A tyrosine projects from one helix of the target, a HEAT repeat-containing PBS lyase from Myxococcaceae, on a surface where hydrophobic patches lie among acidic side chains. The design set against it is a 90-residue minibinder. All structures and effects on binding described here come from computed models of the complex, and none has been measured.

The target sequence is: MIALSRDSDEDVRNRATFSLGSQAEEVDTPELRDALFDRLTESDMELRGEALVGLALRKDPRVLEPLRRELESSEVVVLAVEAAEKLEDTSLLPLLHRLRDRAGDANSYFRSVLADAIAHLEALAR

The starting binder is: NSKEKAERFKLLIKLVLEELEEVMKEVEEEGLDGLSAEELAEKIWERVRKAFFKEYPDFDEKEVKKLAYRFMYLNNSPFSDVYIYRPKNQ

Binder helix 3 crosses the site, resting Y69 on that tyrosine, target Y109, and pairing K62, K66 and R70 with target D116, E85 and E50, respectively. Binder helix 1 touches target L20 and Q23, while binder Y83 and Y85 form backbone hydrogen bonds with target V78 and V76. Each candidate is compared with the parent, the best design so far, and substitutions always refer to the binder.

The first candidate combines F9I, L20M and K66L, and the result is a predicted loss. In the parent, binder F9 lies against target L20 and Q23, binder L20 makes no consistent contact, and binder K66 touches target E82 while bridging to E85. The candidate cannot be placed reliably on the target. Removing a positive charge beside glutamates is a plausible cost, but the substitutions cannot be judged separately.

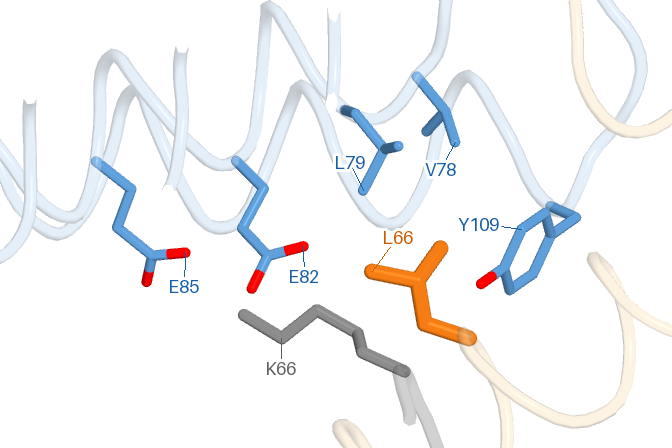
K66L is shown with the old side chain in gray, the new one in orange, and target V78, L79, E82, E85 and Y109 in blue. Only one of the repeated predictions is pictured each time, with dashes for its possible hydrogen bonds; the description keeps to bonds found in a majority of the models.

E63I, in helix 3, is expected to reduce affinity. Binder E63 forms a salt bridge with target K86, although it also sits near the like charge of target E85. With isoleucine there is no dependable model of the complex. A branched hydrophobic residue may suit this charged, helical setting poorly, so the loss need not mean that the bridge itself is essential.

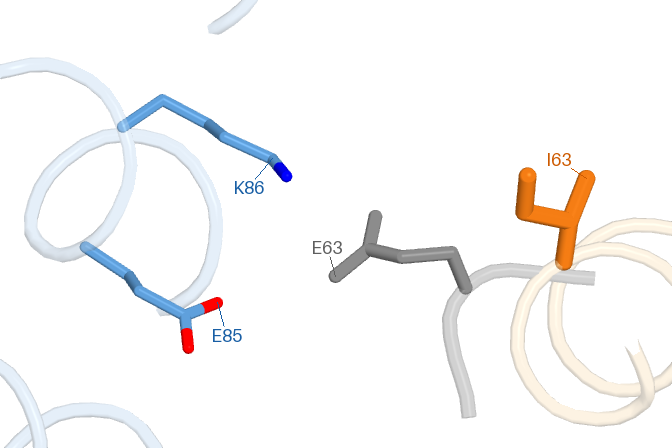
E63I is laid onto the parent's pose beside target E85 and K86.

Pairing L17Y with L74I leaves predicted affinity about the same. Binder position 17, in helix 1, has no regular partner before or after. Binder position 74, in helix 3, shifts its packing from target A16 to R15, and binder E38 gains a hydrogen bond to the backbone of target S108. These rearrangements bring no net benefit, and the parent stays.

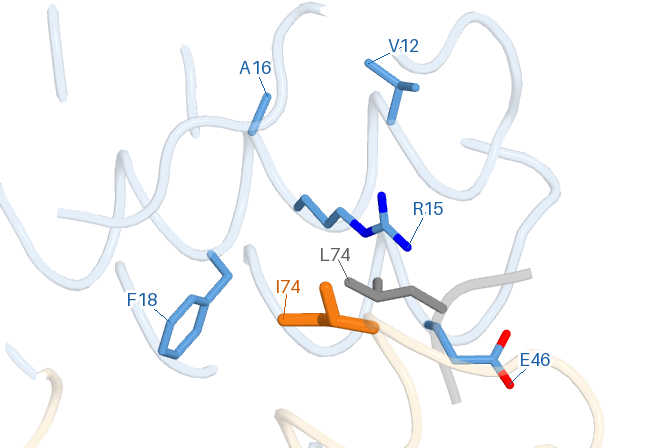
L74I appears with target V12, R15, A16, F18 and E46.

L17I alone gives neither a predicted gain nor a loss. The isoleucine just grazes target R6 and R15, where leucine made no lasting contact, and the bond from binder E38 to target S108 appears again. Position 17 seems too peripheral for this exchange to matter.

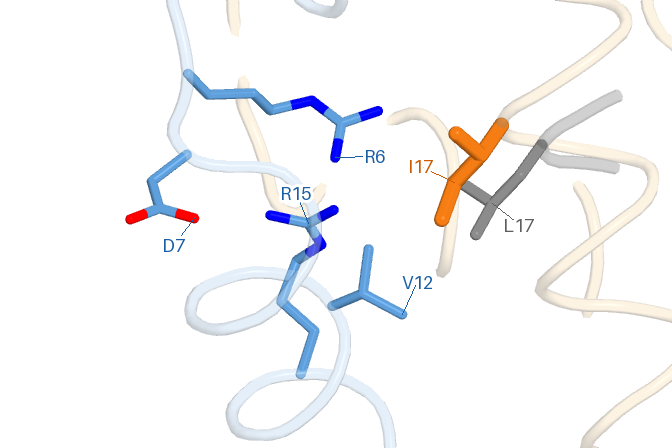
L17I is drawn with target R6, D7, V12 and R15.

With F9L and Y73P, affinity is expected to hold level. Binder L9 keeps the contact with target L20 but loses Q23, and binder P73 meets target V12 where the tyrosine met E46. The whole binder shifts, bringing its K66 against target V113 and its E38 to the backbone of target S108. Proline often distorts a helix and could contribute to that movement. Neither substitution is kept.

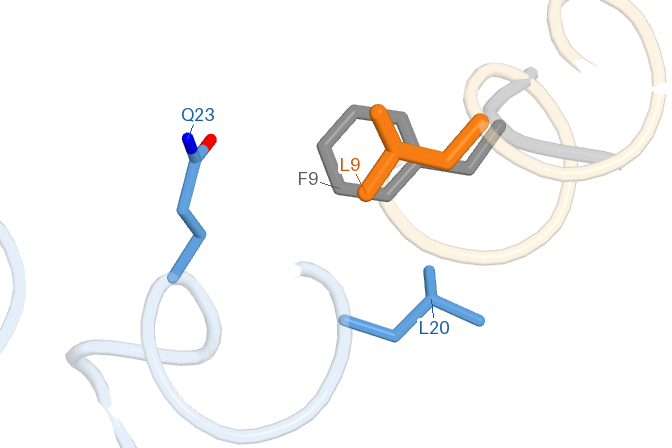
F9L is seen beside target L20 and Q23.

The combination of K10E, K65N and R70L produces a large predicted loss. In the parent, binder R70 forms a salt bridge with target E50 and leans on L79, whereas binder K65 only brushes target Y109 and binder K10 has no stable partner. The candidate has no trustworthy binding pose. Every substitution here removes positive charge, which probably suits this acidic site badly. R70 has the most obvious contacts to lose, but its share is not isolated.

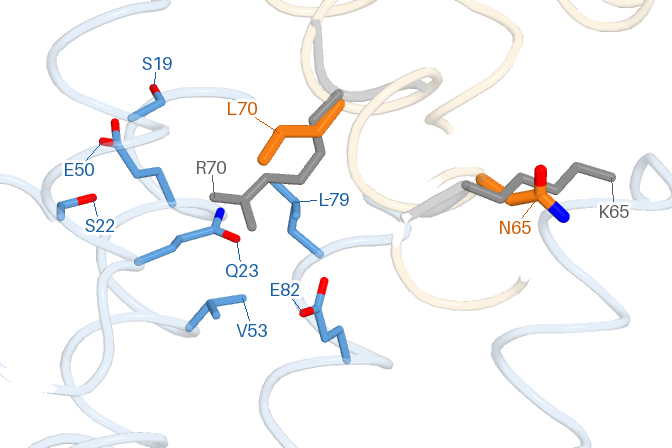
R70L and K65N are shown with target residues including E50, V53, L79 and E82.

A6G, K62R and Y83R together are expected to enhance affinity. In helix 4, binder R83 preserves the tyrosine's packing and backbone hydrogen bond with target V78, and adds packing and a salt bridge with target E46. Binder R62 retains the bridge to target D116, while binder position 6 stays out of contact. Elsewhere, binder F71 meets target F18, binder K66 meets target V113, and binder E38 bonds to the backbone of target S108.

The new charge pair at E46 is an attractive explanation, although the credit belongs to the set. This candidate becomes the parent.

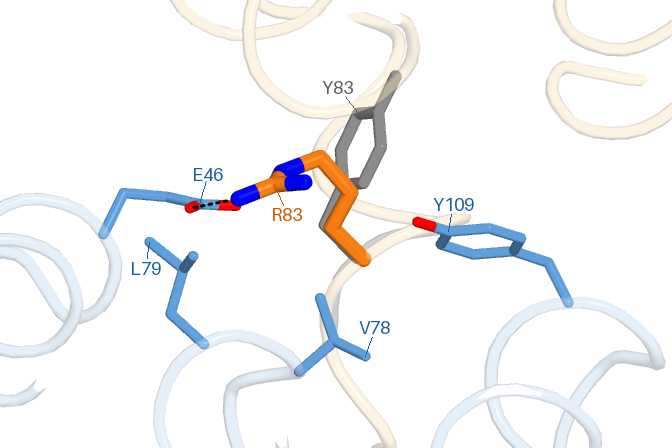
Y83R is pictured with target E46, V78, L79 and Y109.

On this parent, L74M makes no appreciable difference to predicted affinity. Binder L74 now rests on target F18, and methionine does the same, apparently as an equivalent hydrophobic partner. In helix 1, binder K10 gains a salt bridge to target E26 as binder K5 loses its bridge to target E25. The parent is retained.

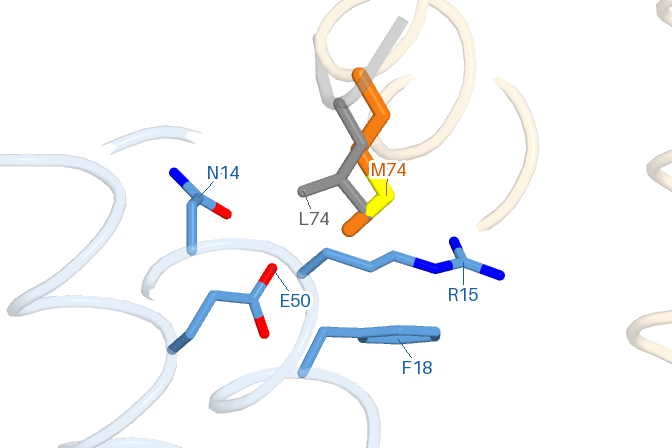
L74M appears with target N14, R15, F18 and E50.

The candidate carrying F9L and E63D is predicted to bind about as well as the parent. Leucine takes over the phenylalanine's contact with target Q23. The shorter binder D63 gives up both the bridge to target K86 and the unfavorable approach to target E85, while binder K66 gains a bridge to target D116. The K86 bridge thus looks dispensable here, which suggests that the trouble with E63I lay in the isoleucine. Neither substitution is adopted.

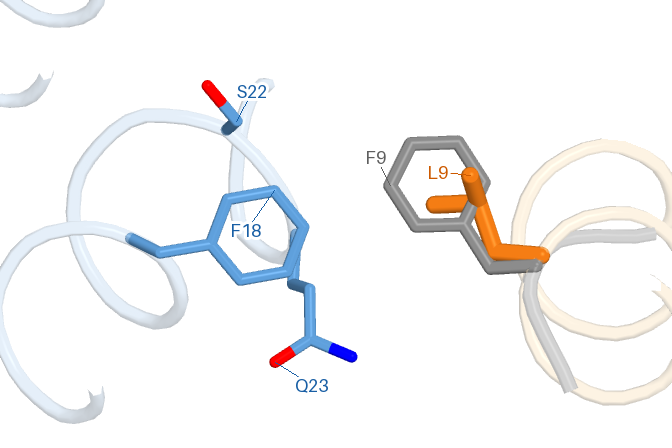
F9L is drawn beside target F18, S22 and Q23.

For K5F, in helix 1, the prediction is essentially no change. The lysine's salt bridge to target E25 gives way to glancing contact with target S22, Q23, E25 and E26. Exposed charge pairs often contribute little because water competes for them, and that may apply here. The parent keeps its lysine.

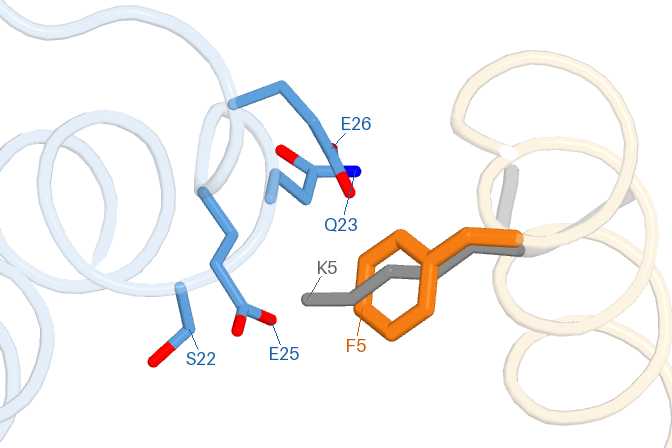
K5F is shown with target S22, Q23, E25 and E26.

V27A, further along helix 1, brings a predicted gain. Neither valine nor alanine has a steady hold on the target, but binder F9 now reaches target S22, binder I13 reaches target F18 and Q23, and binder E63 no longer sits close to target E85. A smaller side chain may let the helix settle differently, so any effect is presumably indirect. V27A is carried forward.

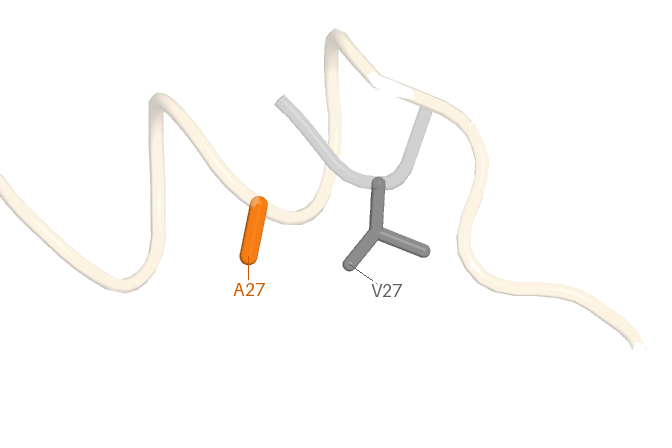
V27A is shown with the old binder laid onto the new pose and no target residue close enough to draw.

Tried by itself, L20M is expected to reduce affinity. This helix 1 position also stays off the target, yet the packing just gained by binder F9 and I13 disappears. F9 meets target F18 instead, and binder E63 again approaches target E85. Methionine may disturb how the helix sits, and it may have contributed to the first candidate's loss as well. The leucine stays.

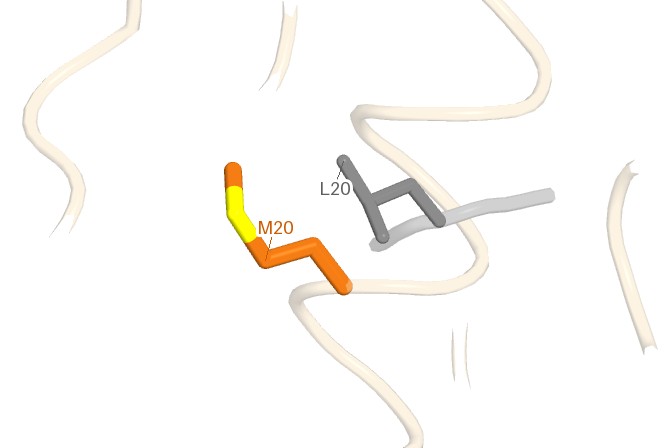
L20M is shown with the old binder laid onto the new pose and no target residue within drawing range.

In helix 4, P78K yields a predicted gain. Neither residue contacts the target consistently. Nearby, however, binder L74 gains a backbone hydrogen bond with target R15, binder S80 bonds to target E46, and binder K66 is no longer near the like charge of target K86. Binder F9 and I13 lose their packing on target S22 and F18, respectively. Replacing proline may free the local backbone to fit better, and the added positive charge may also help. K78 joins the parent.

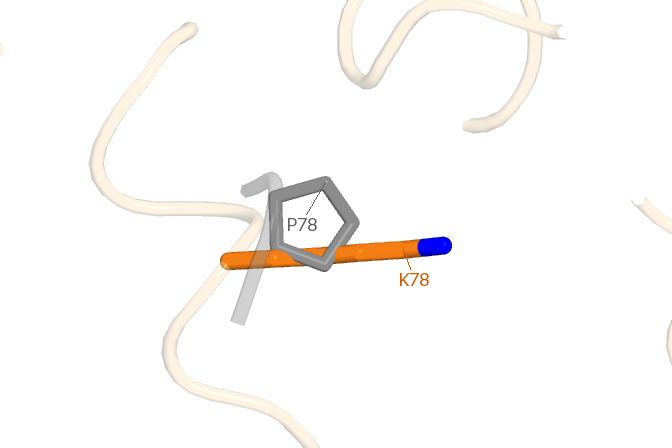
P78K is pictured with no target residue near enough to include.

Together, F59Y and L74M are expected to enhance affinity. Binder position 59, in a loop, has no persistent target contact with either ring. Binder M74 keeps the backbone hydrogen bond with target R15 while its packing moves from R15 to F18, and binder E38 gains a bond to the backbone of target S108. Since L74M was neutral on an earlier parent, the benefit could come from Y59, from methionine in its new setting, or from both. Both are carried forward.

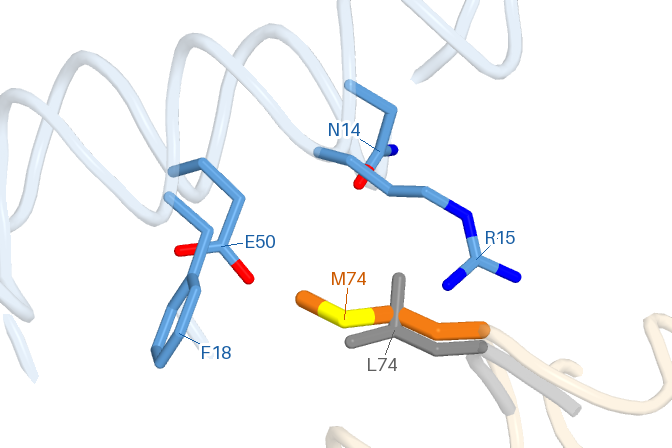
L74M is seen among target N14, R15, F18 and E50.

A predicted loss follows from K66F, in helix 3. Phenylalanine preserves the lysine's packing on target E82 and V113 but cannot form its salt bridge with E85. Binder R62 picks up a bridge to target E85, and binder R70 gains one to target E82 while leaving L79, yet these adjustments do not compensate. Position 66 appears to need what lysine offers, a hydrocarbon stem for packing and a charged tip. The parent stands.

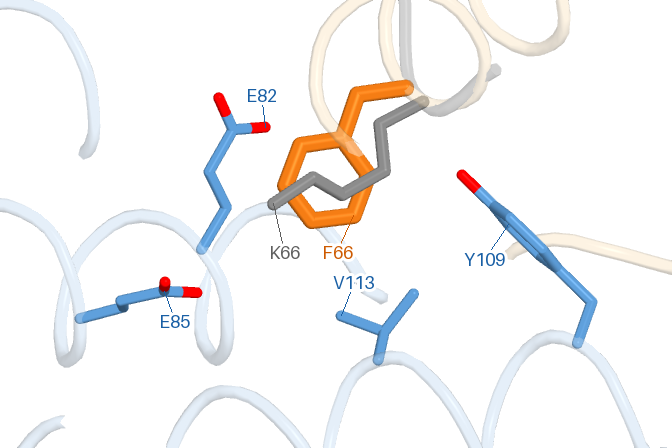
K66F is drawn with target E82, E85, Y109 and V113.

Combining E38N, R83M and I84F is expected to reduce affinity. In helix 2, binder N38 still hydrogen-bonds to target S108 but loses the bond to its backbone. Binder M83 holds on to target V78 while giving up the packing and salt bridge with E46, and binder F84 covers target M45 and V77 as isoleucine did. Binder Y73 also loses its bond to target N14, and binder Y85 its packing on target D105. The result fits a useful role for R83 without proving it, and the set is discarded.

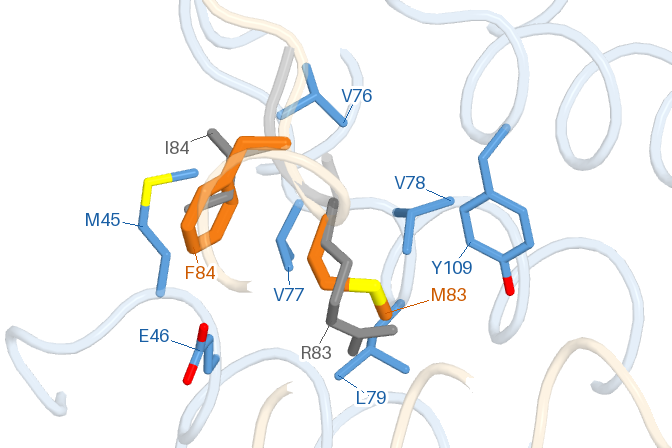
R83M and I84F appear with target residues including M45, E46, V77 and V78.

D81S, in helix 4, leaves predicted affinity where it was. Aspartate and serine alike only skim target N107, so this side chain seems to matter little, and the parent is unchanged.

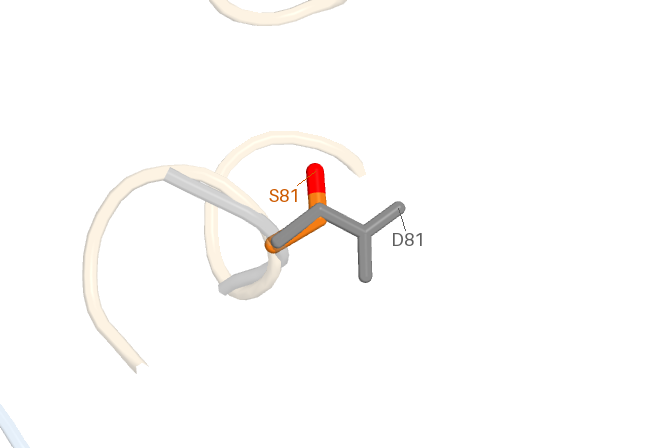
D81S is shown with no target residue close enough to be drawn.

The best design overall carries A6G, V27A, F59Y, K62R, L74M, P78K and Y83R. It shows a large predicted gain over the start, and its interface is modelled with confidence.

Its sequence is: NSKEKGERFKLLIKLVLEELEEVMKEAEEEGLDGLSAEELAEKIWERVRKAFFKEYPDYDEREVKKLAYRFMYMNNSKFSDVRIYRPKNQ

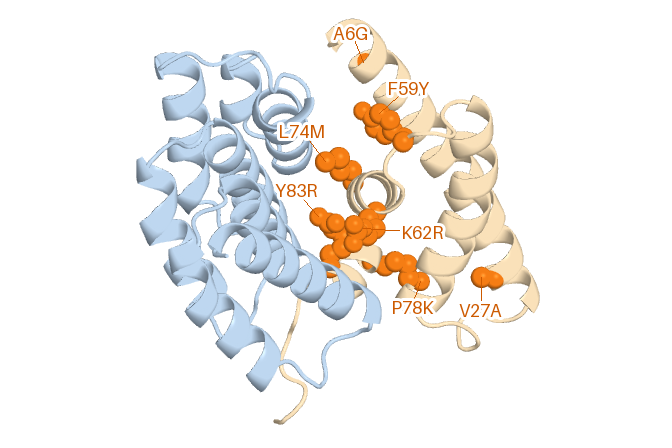
The whole final complex is shown with the target in pale blue, the binder in pale orange, and side chains that differ from the start as orange spheres.

Against this target, the predictions favor long, positively charged side chains facing the acidic residues: binder R62, K66, R70 and R83 opposite target D116, E85, E50 and E46. The evidence is cleanest for K66, since the others changed only in combination. Hydrophobic packing accompanies these pairs, with binder F9, F71 and M74 around target F18, and binder Y69 and V82 on target Y109. Binder R83 and Y85 pair their backbones with target V78 and V76, and binder E38 and S80 supply hydrogen bonds. Several of these residues, including Y69 and Y85, were never varied, so their importance rests on the modelled contacts alone.

The predictions tolerate the alternatives tried at binder positions 5, 17 and 81, and away from direct contact they prefer alanine to valine at 27, lysine to proline at 78, and leucine to methionine at 20. They disfavor stripping positive charge from the central binding face and placing hydrophobic side chains at binder positions 63 and 66, where the target presents charges.